The target was the cyanobacterial circadian clock oscillator protein KaiA.

Target sequence: MDYEHPLTQKLKERLGYLGVYYKRNSQLFFRNLSDTEKQKLLEILKFKYREILLNYFANKHYLNQKIDEFTDTLFFTDIAISQVVEIHMELMDEFAKQLKIEGRNDEILLDYRLTLIDVMAHLCEMYRRSIPNESDIL

Starting nanobody, numbered sequentially along its chain: QVQLVESGGGLVQPGGSLRLSCAASRSLSSVTDAGWYRQAPGKERESVASHIDEGLIKYADSVKGRFTISRDNAKNTVYLQMNSLKPEDTAVYYCTTVGARPGLFSWGQGTQVTVSS

Predicted complex (target, then binder):
């Protein structure tokens, strides 16, 4: 005979409900993509992140939309956070090489860490919202 | 989701030309990438040409200078002009789009291109 405390039943309902808000299709997850699709997605992510970096300190209204679209893609593909950091570092290396060719100071590259923090904060908030809120059970 | 239909494949002699077309069932304005892949028997799919967003066009080294990707936004169609075809170009050619959610990747059924004397 199964016995289940009423609070336990309510918790199960809350966890199931909150998970539905950010229901993700696992067929779109990075780990489930073919090697061809993985390579293409990383190429697209690098392109999109480069555009965000280049425009981050410009006063442009569309930047928030581009950040939202980028983080949305990261979240729904469940890509490893280490991949995002690798894309950032790869672009910093490319920018450093270009600045050296131009004879310019590379101090501006430190400011691009704010862009990574912004992206990470958005992504963390999406993951936070995908976790059930246990306080609503009791 | 987005349905992609390729056409224009066929049998052609070495040195010949073909133009592939890919018609989309919905607007391509929201996709990040539209492009062409190919798969020869027993090999993995490989990128042939891609048009990322508004301004980035890339070609595989093996087709550069011979193939040209283009897009007609009014017709929701992506084209691949293939010139100076070689036997090594024999494959099933697939149209792709990326960025449509919930189907992040969309693939056509493929069109056969055979380059043979």
């Amino acid at each position: 005979m199964d016995y289940e405390h009423p609070l336990t039943q309510k918790l199960k309902e809350r966890l199931g409900y909150l998970g539905v808000y950010y229901k993700r299709n696992s067929q779109l997850f990075f780990r489930n993509l073919s090697d061809t699709e993985k390579q293409k997605l990383l190429e697209i992510l690098k392109f999109k992140y480069r555009e965000i970096l280049l425009n981050y300190f410009a006063n442009k209204h569309y930047l928030n939309q581009k950040i939202d679209e980028f983080t949305d893609t990261l979240f729904f593909t469940d890509i490893a956070i280490s991949q995002v950091v690798e894309i950032h570092m790869e672009l910093m290396d490319e920018f450093a090489k270009q600045l050296k060719i131009e004879g310019r100071n590379d101090e501006i590259l430190l400011d691009y860490r704010l862009t990574l923090i912004d992206v990470m904060a958005h992504l963390c908030e999406m993951y936070r919202r995908s976790i059930p809120n246990e306080s609503d059970i009791l | 989701q987005v349905q992609l239909v390729e056409s224009g494949g066929g049998l052609v002699q070495p040195g010949g030309s073909l133009r592939l077309s890919c018609a989309a069932s919905r607007s391509l304005s929201s996709v990040t990438d539209a492009g062409w892949y190919r798969q020869a028997p027993g090999k993995e799919r490989e990128s042939v040409a891609s048009h990322i967003d508004e301004g980035l066009i890339k070609y595989a080294d093996s087709v550069k200078g011979r193939f040209t990707i283009s897009r007609d936004n009014a017709k929701n169609t992506v084209y691949l002009q293939m010139n100076s075809l070689k036997p090594e170009d024999t494959a099933v050619y697939y149209c792709t789009t990326v960025g449509a959610r919930p189907g992040l990747f969309s693939w056509g059924q493929g069109t056969q291109v055979t380059v043979s004397s």

All structures and binding effects described here came from computation rather than measurement.

## Mutant 1: I52L and D53W

The first mutant altered two CDR2 residues: I52, which lay against target E43 and F47, and D53, which only grazed F47. Predicted affinity fell sharply. No reliable binding pose emerged. The differently branched leucine or the bulky, uncharged tryptophan may have fitted poorly, but their effects could not be separated.

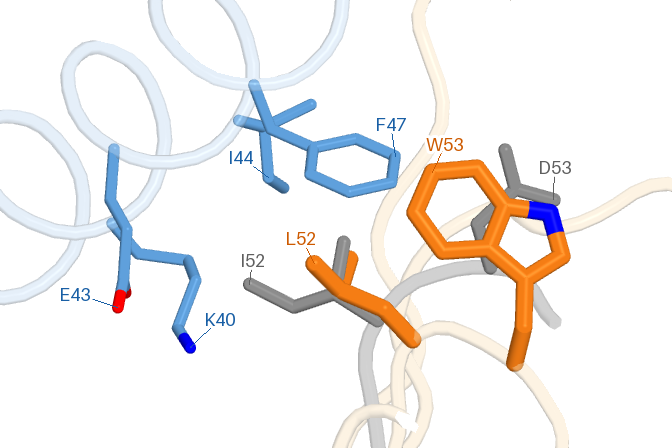
I52L and D53W overlaid on the parent's pose near K40, E43, I44 and F47, with old side chains gray, new ones orange and target residues blue. In every panel, a dashed line is a polar contact in that particular model; the text follows the consensus of the predictions, so the two can differ.

## Mutant 2: D33E and D53E

Two aspartates were each lengthened by one carbon: D53, and D33 in CDR1, which contacted target K40 and I44 and formed a salt bridge with K40. The mutant greatly underperformed in silico. It could not be placed confidently on the target. Since both charges were preserved, side-chain length probably mattered at one or both positions.

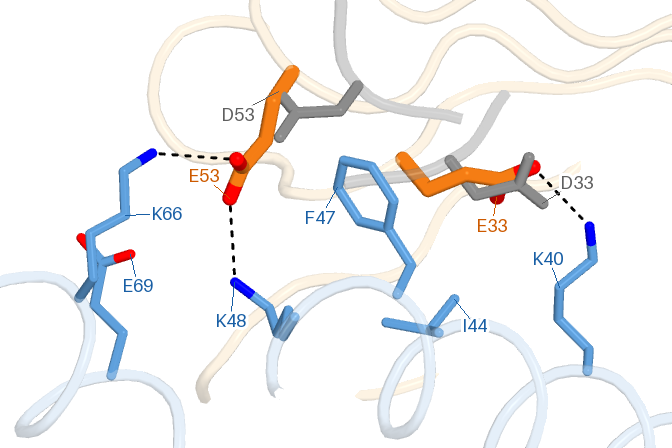
D33E and D53E with target K40, I44, F47 and K48.

## Mutant 3: S50G and I52F

In CDR2, S50 hydrogen-bonded to target K40, close to where I52 met E43 and F47. Replacing both caused a steep fall in predicted affinity. The modelled pose became uncertain. Glycine lacks the serine hydroxyl and phenylalanine needs more room than isoleucine, so either mutation could have been responsible.

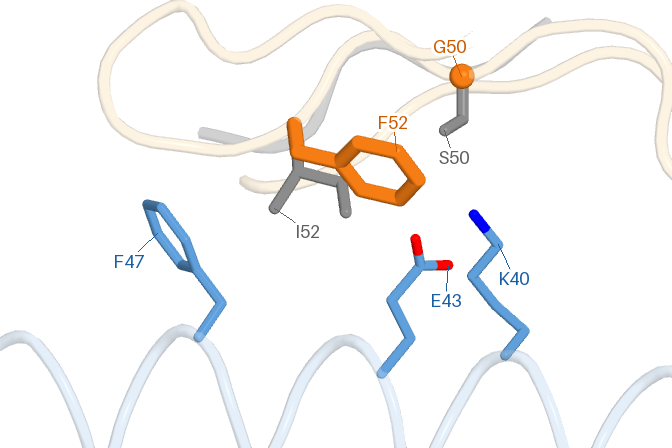
S50G and I52F superimposed on the parent's pose beside target K40, E43 and F47.

## Mutant 4: D53N

D53, with its marginal contact to target F47, was exchanged for its neutral counterpart. This mutant underperformed the parent sequence by a wide margin in silico. No dependable pose was found, which so slight a contact did not explain. Because asparagine is similar in size, the negative charge may have been what counted.

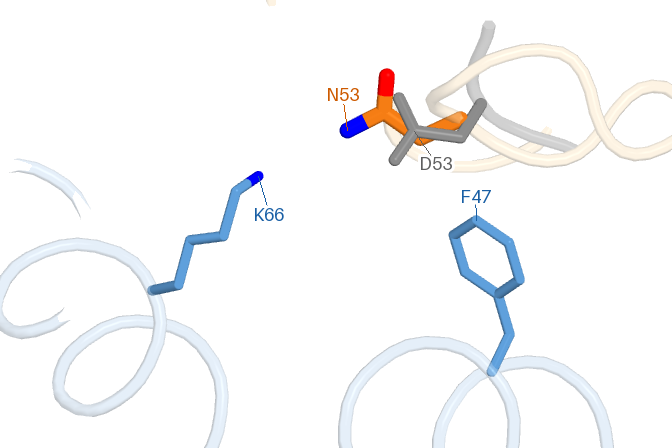
D53N with target F47 and K66.

## Mutant 5: I52R

Arginine replaced the isoleucine that rested against target E43 and F47. Predicted affinity dropped heavily. Although arginine could in principle pair with E43, the model gave no credible complex. A compact hydrophobic residue probably suited the surface beside F47 better than a long, charged one.

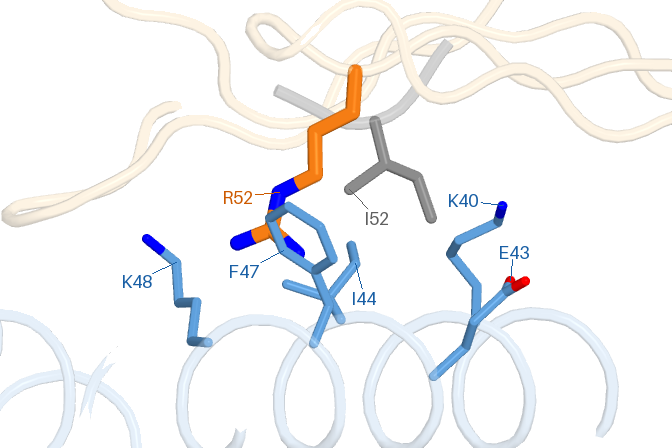
I52R laid onto the parent's pose among target K40, E43, I44, F47 and K48.

## Mutant 6: L104R

In CDR3, L104 leaned on target L28. With arginine in its place, predicted affinity rose, and the mutant became the parent sequence. R104 still touched L28, presumably through its aliphatic stem, which could leave its charged tip in water. Elsewhere, binder T32 gained a hydrogen bond to target K48, while binder R101 lost contact with F76. The benefit may therefore have come from a small shift in the overall fit.

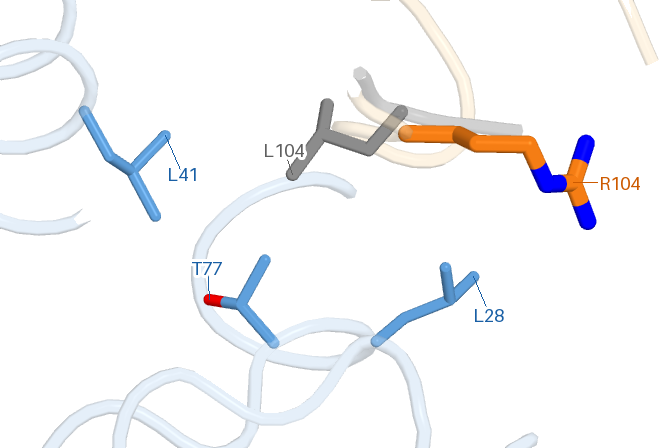
L104R with target L28, L41 and T77.

## Mutant 7: A100T

A100 in CDR3 made only glancing contact with target T73. Changing it to threonine left predicted affinity essentially unchanged, and the parent sequence was retained. T100 reached target E69, suggesting that there was room for a slightly larger side chain but little to gain from it.

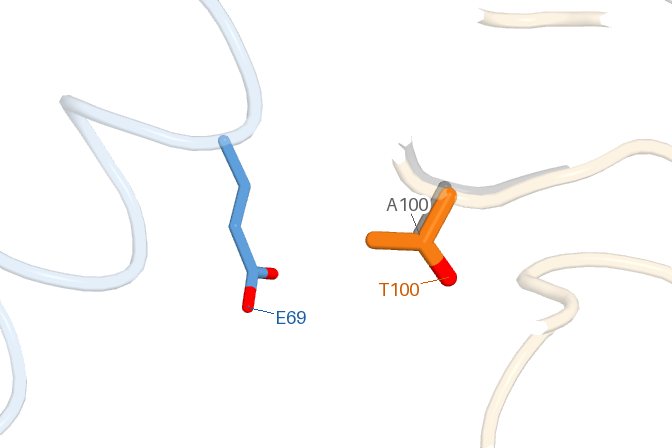
A100T beside target E69.

## Mutant 8: P102Y

P102 in CDR3 sat against target L28 and F76. The tyrosine mutant far outperformed the parent sequence in silico and replaced it. Y102 contacted F76 but not L28, and neighbouring R101 gained two hydrogen bonds to target T73, one of them between the two backbones. Removing proline's ring constraint plausibly let the loop settle against this helix, although the aromatic contact may also have helped.

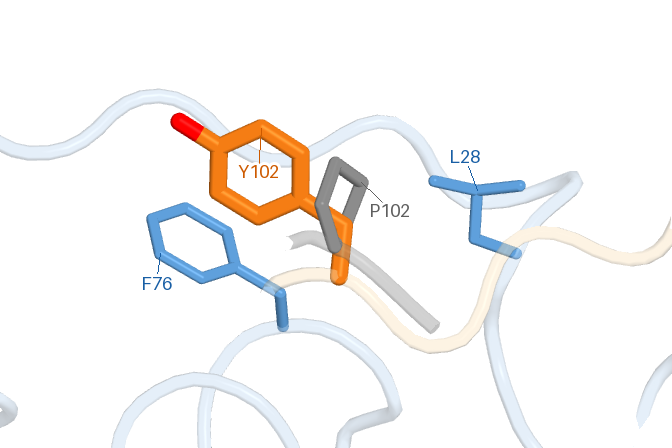
P102Y with target L28 and F76.

## Mutant 9: L56E

L56 in CDR2 made a hydrophobic contact with target F47. Glutamate here brought a large fall in predicted affinity. E56 still touched F47, but binder I52 lost contact with I44 and binder K58 no longer lay against E43. A salt bridge that binder D53 had by then formed with target K48 also disappeared. A carboxylate beside the aromatic ring probably unsettled the surrounding loop.

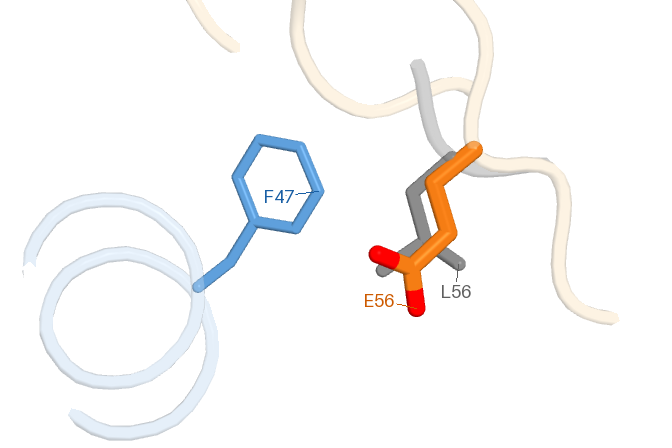
L56E next to target F47.

## Mutant 10: D33S

Serine replaced D33, the CDR1 residue that touched target I44 and paired with K40. In silico, the mutant underperformed severely. Its position on the target could not be established. Serine is shorter and uncharged, so loss of the K40 salt bridge was a likely cause.

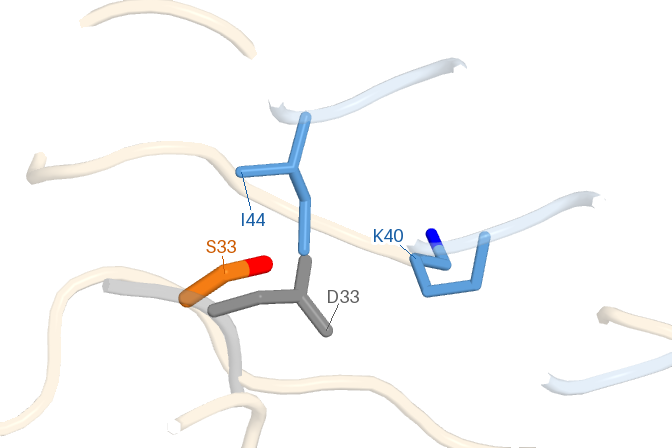
D33S overlaid on the parent's pose with target K40 and I44.

## Mutant 11: Y102Q and G103A

These mutations changed adjacent CDR3 residues: Y102, which contacted target F76, and G103, which brushed T73 and T77. The pair outperformed the parent sequence in silico, and both were carried forward. Q102 touched L28 as well as F76, showing that an aromatic ring was not required, while A103 lay lightly against L41, T73 and T77. Glutamine's wider contact or alanine's stiffening of the loop could each have contributed.

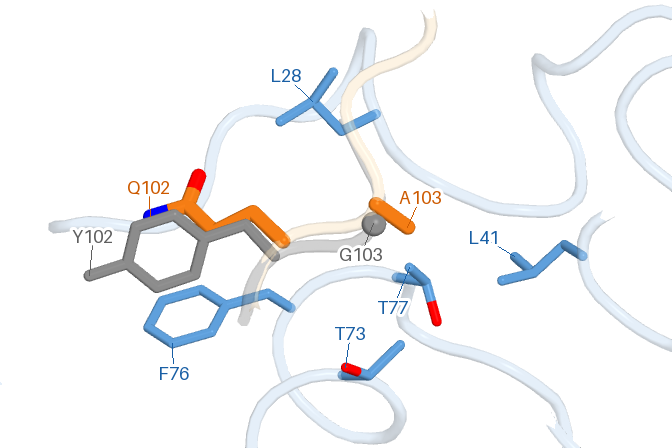
Y102Q and G103A with target L28, L41, T73, F76 and T77.

## Mutant 12: R104P

R104, in contact with target L28, was changed to proline. Predicted affinity fell substantially. P104 kept the L28 contact and binder R101 regained its contact with F76, so the contacts offered no explanation. Proline may have strained the loop, or the arginine's charge may have been missed.

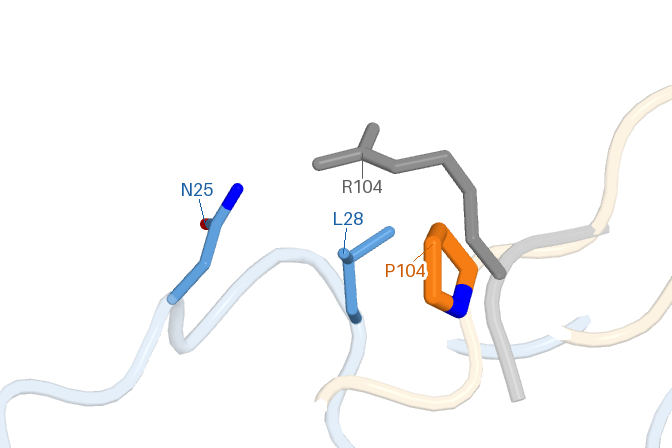
R104P with target N25 and L28.

## Mutant 13: R101N and A103T

R101 lay against target E69 and D72, formed a salt bridge with D72 and made two backbone-mediated hydrogen bonds with T73; A103 skimmed L41, T73 and T77. The double mutant underperformed drastically in silico. N101 held no stable target contact, and binder A100 lost its backbone hydrogen bond to T73, although T103 pressed more firmly on L41 and T77. Asparagine lacks arginine's reach and charge, but the larger threonine might also have pushed the loop away.

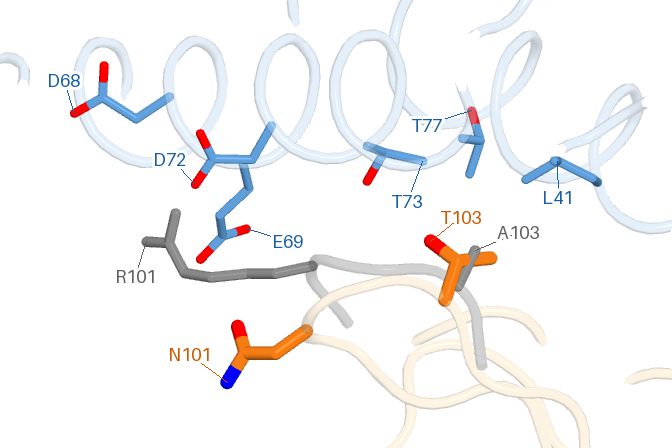
R101N and A103T with target L41, E69, D72, T73 and T77.

## Mutant 14: Q102P and R104V

Q102, which touched target L28 and F76, reverted to proline, while R104, also against L28, became valine. Predicted affinity declined. Both new residues contacted L28, but position 102 lost F76, and the hydrogen bonds from binder A100 and R101 to target T73 vanished. This mirrored mutant 8 and supported the idea that proline at 102 hindered backbone pairing, though valine's share of the loss remained unknown.

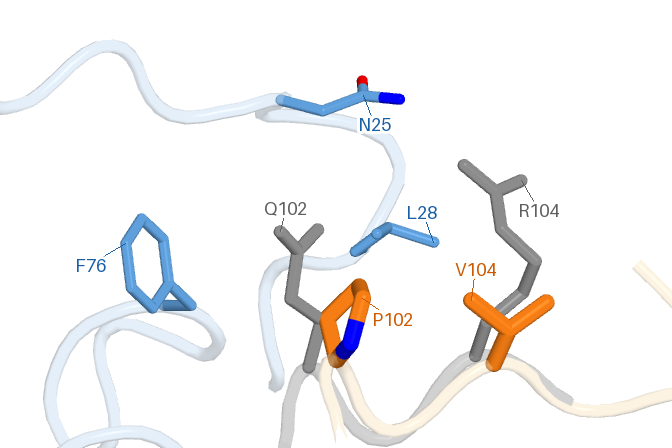
Q102P and R104V with target N25, L28 and F76.

## Mutant 15: R101K and Q102V

Lysine replaced R101, the partner of target E69, D72 and T73, and valine replaced Q102 against L28 and F76. The result was a fall in predicted affinity. V102 preserved both contacts, K101 kept the T73 hydrogen bonds, and binder W107 gained packing against E37. However, K101 lost its contacts with E69 and D72, including the salt bridge. This suggested that arginine's longer reach and broad guanidinium group mattered beyond charge alone, although an effect of valine could not be excluded.

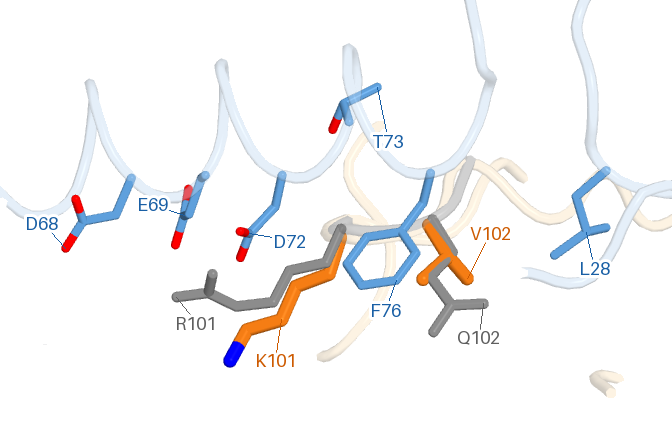
R101K and Q102V with target L28, E69, D72, T73 and F76.

## The resulting design

The best design was mutant 11, which differed from the start by P102Q, G103A and L104R. Its predicted affinity was far higher, and its interface was modelled with confidence.

Final sequence: QVQLVESGGGLVQPGGSLRLSCAASRSLSSVTDAGWYRQAPGKERESVASHIDEGLIKYADSVKGRFTISRDNAKNTVYLQMNSLKPEDTAVYYCTTVGARQARFSWGQGTQVTVSS

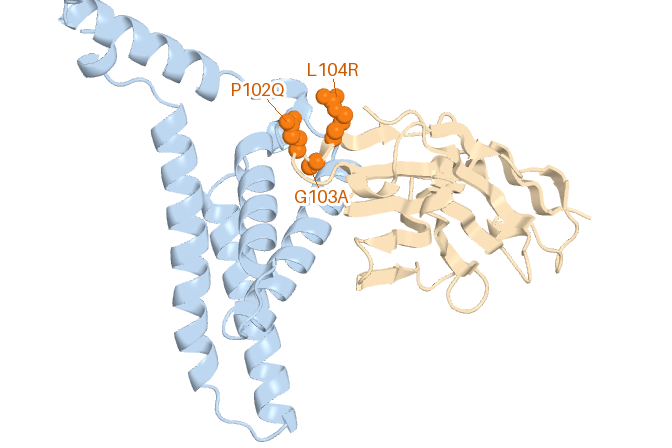
The final complex, with the target pale blue, the binder pale orange and side chains that differ from the start as orange spheres.

## What the predictions favored

Along the target helix spanning K40 to K48, the predictions favored complementary charges around a hydrophobic patch. Binder D33 paired with K40, D53 with K48 and K58 with E43, while S50 and T32 hydrogen-bonded to K40 and K48, respectively. Aliphatic I52, L56 and V98 covered I44 and F47. Nearby, binder F105 lay against L33, E37, K40 and L41, and framework Y37 and W107 met T36, with W107 also hydrogen-bonding to E37. Positions 32, 37, 58, 98, 105 and 107 were never varied, so their roles rested on modelled contacts alone.

At the helix bearing D72 and T73, the predictions favored arginine at binder position 101 and a CDR3 backbone able to hydrogen-bond to T73. The preferred loop had glutamine at 102 against L28 and F76, a small alanine at 103 and arginine at 104 against L28. They disfavored removing the charge at 33 or 53, placing arginine at 52 or glutamate at 56, and putting proline at 102 or 104. Shorter residues at 101 also appeared best avoided, though they were tested only alongside other mutations.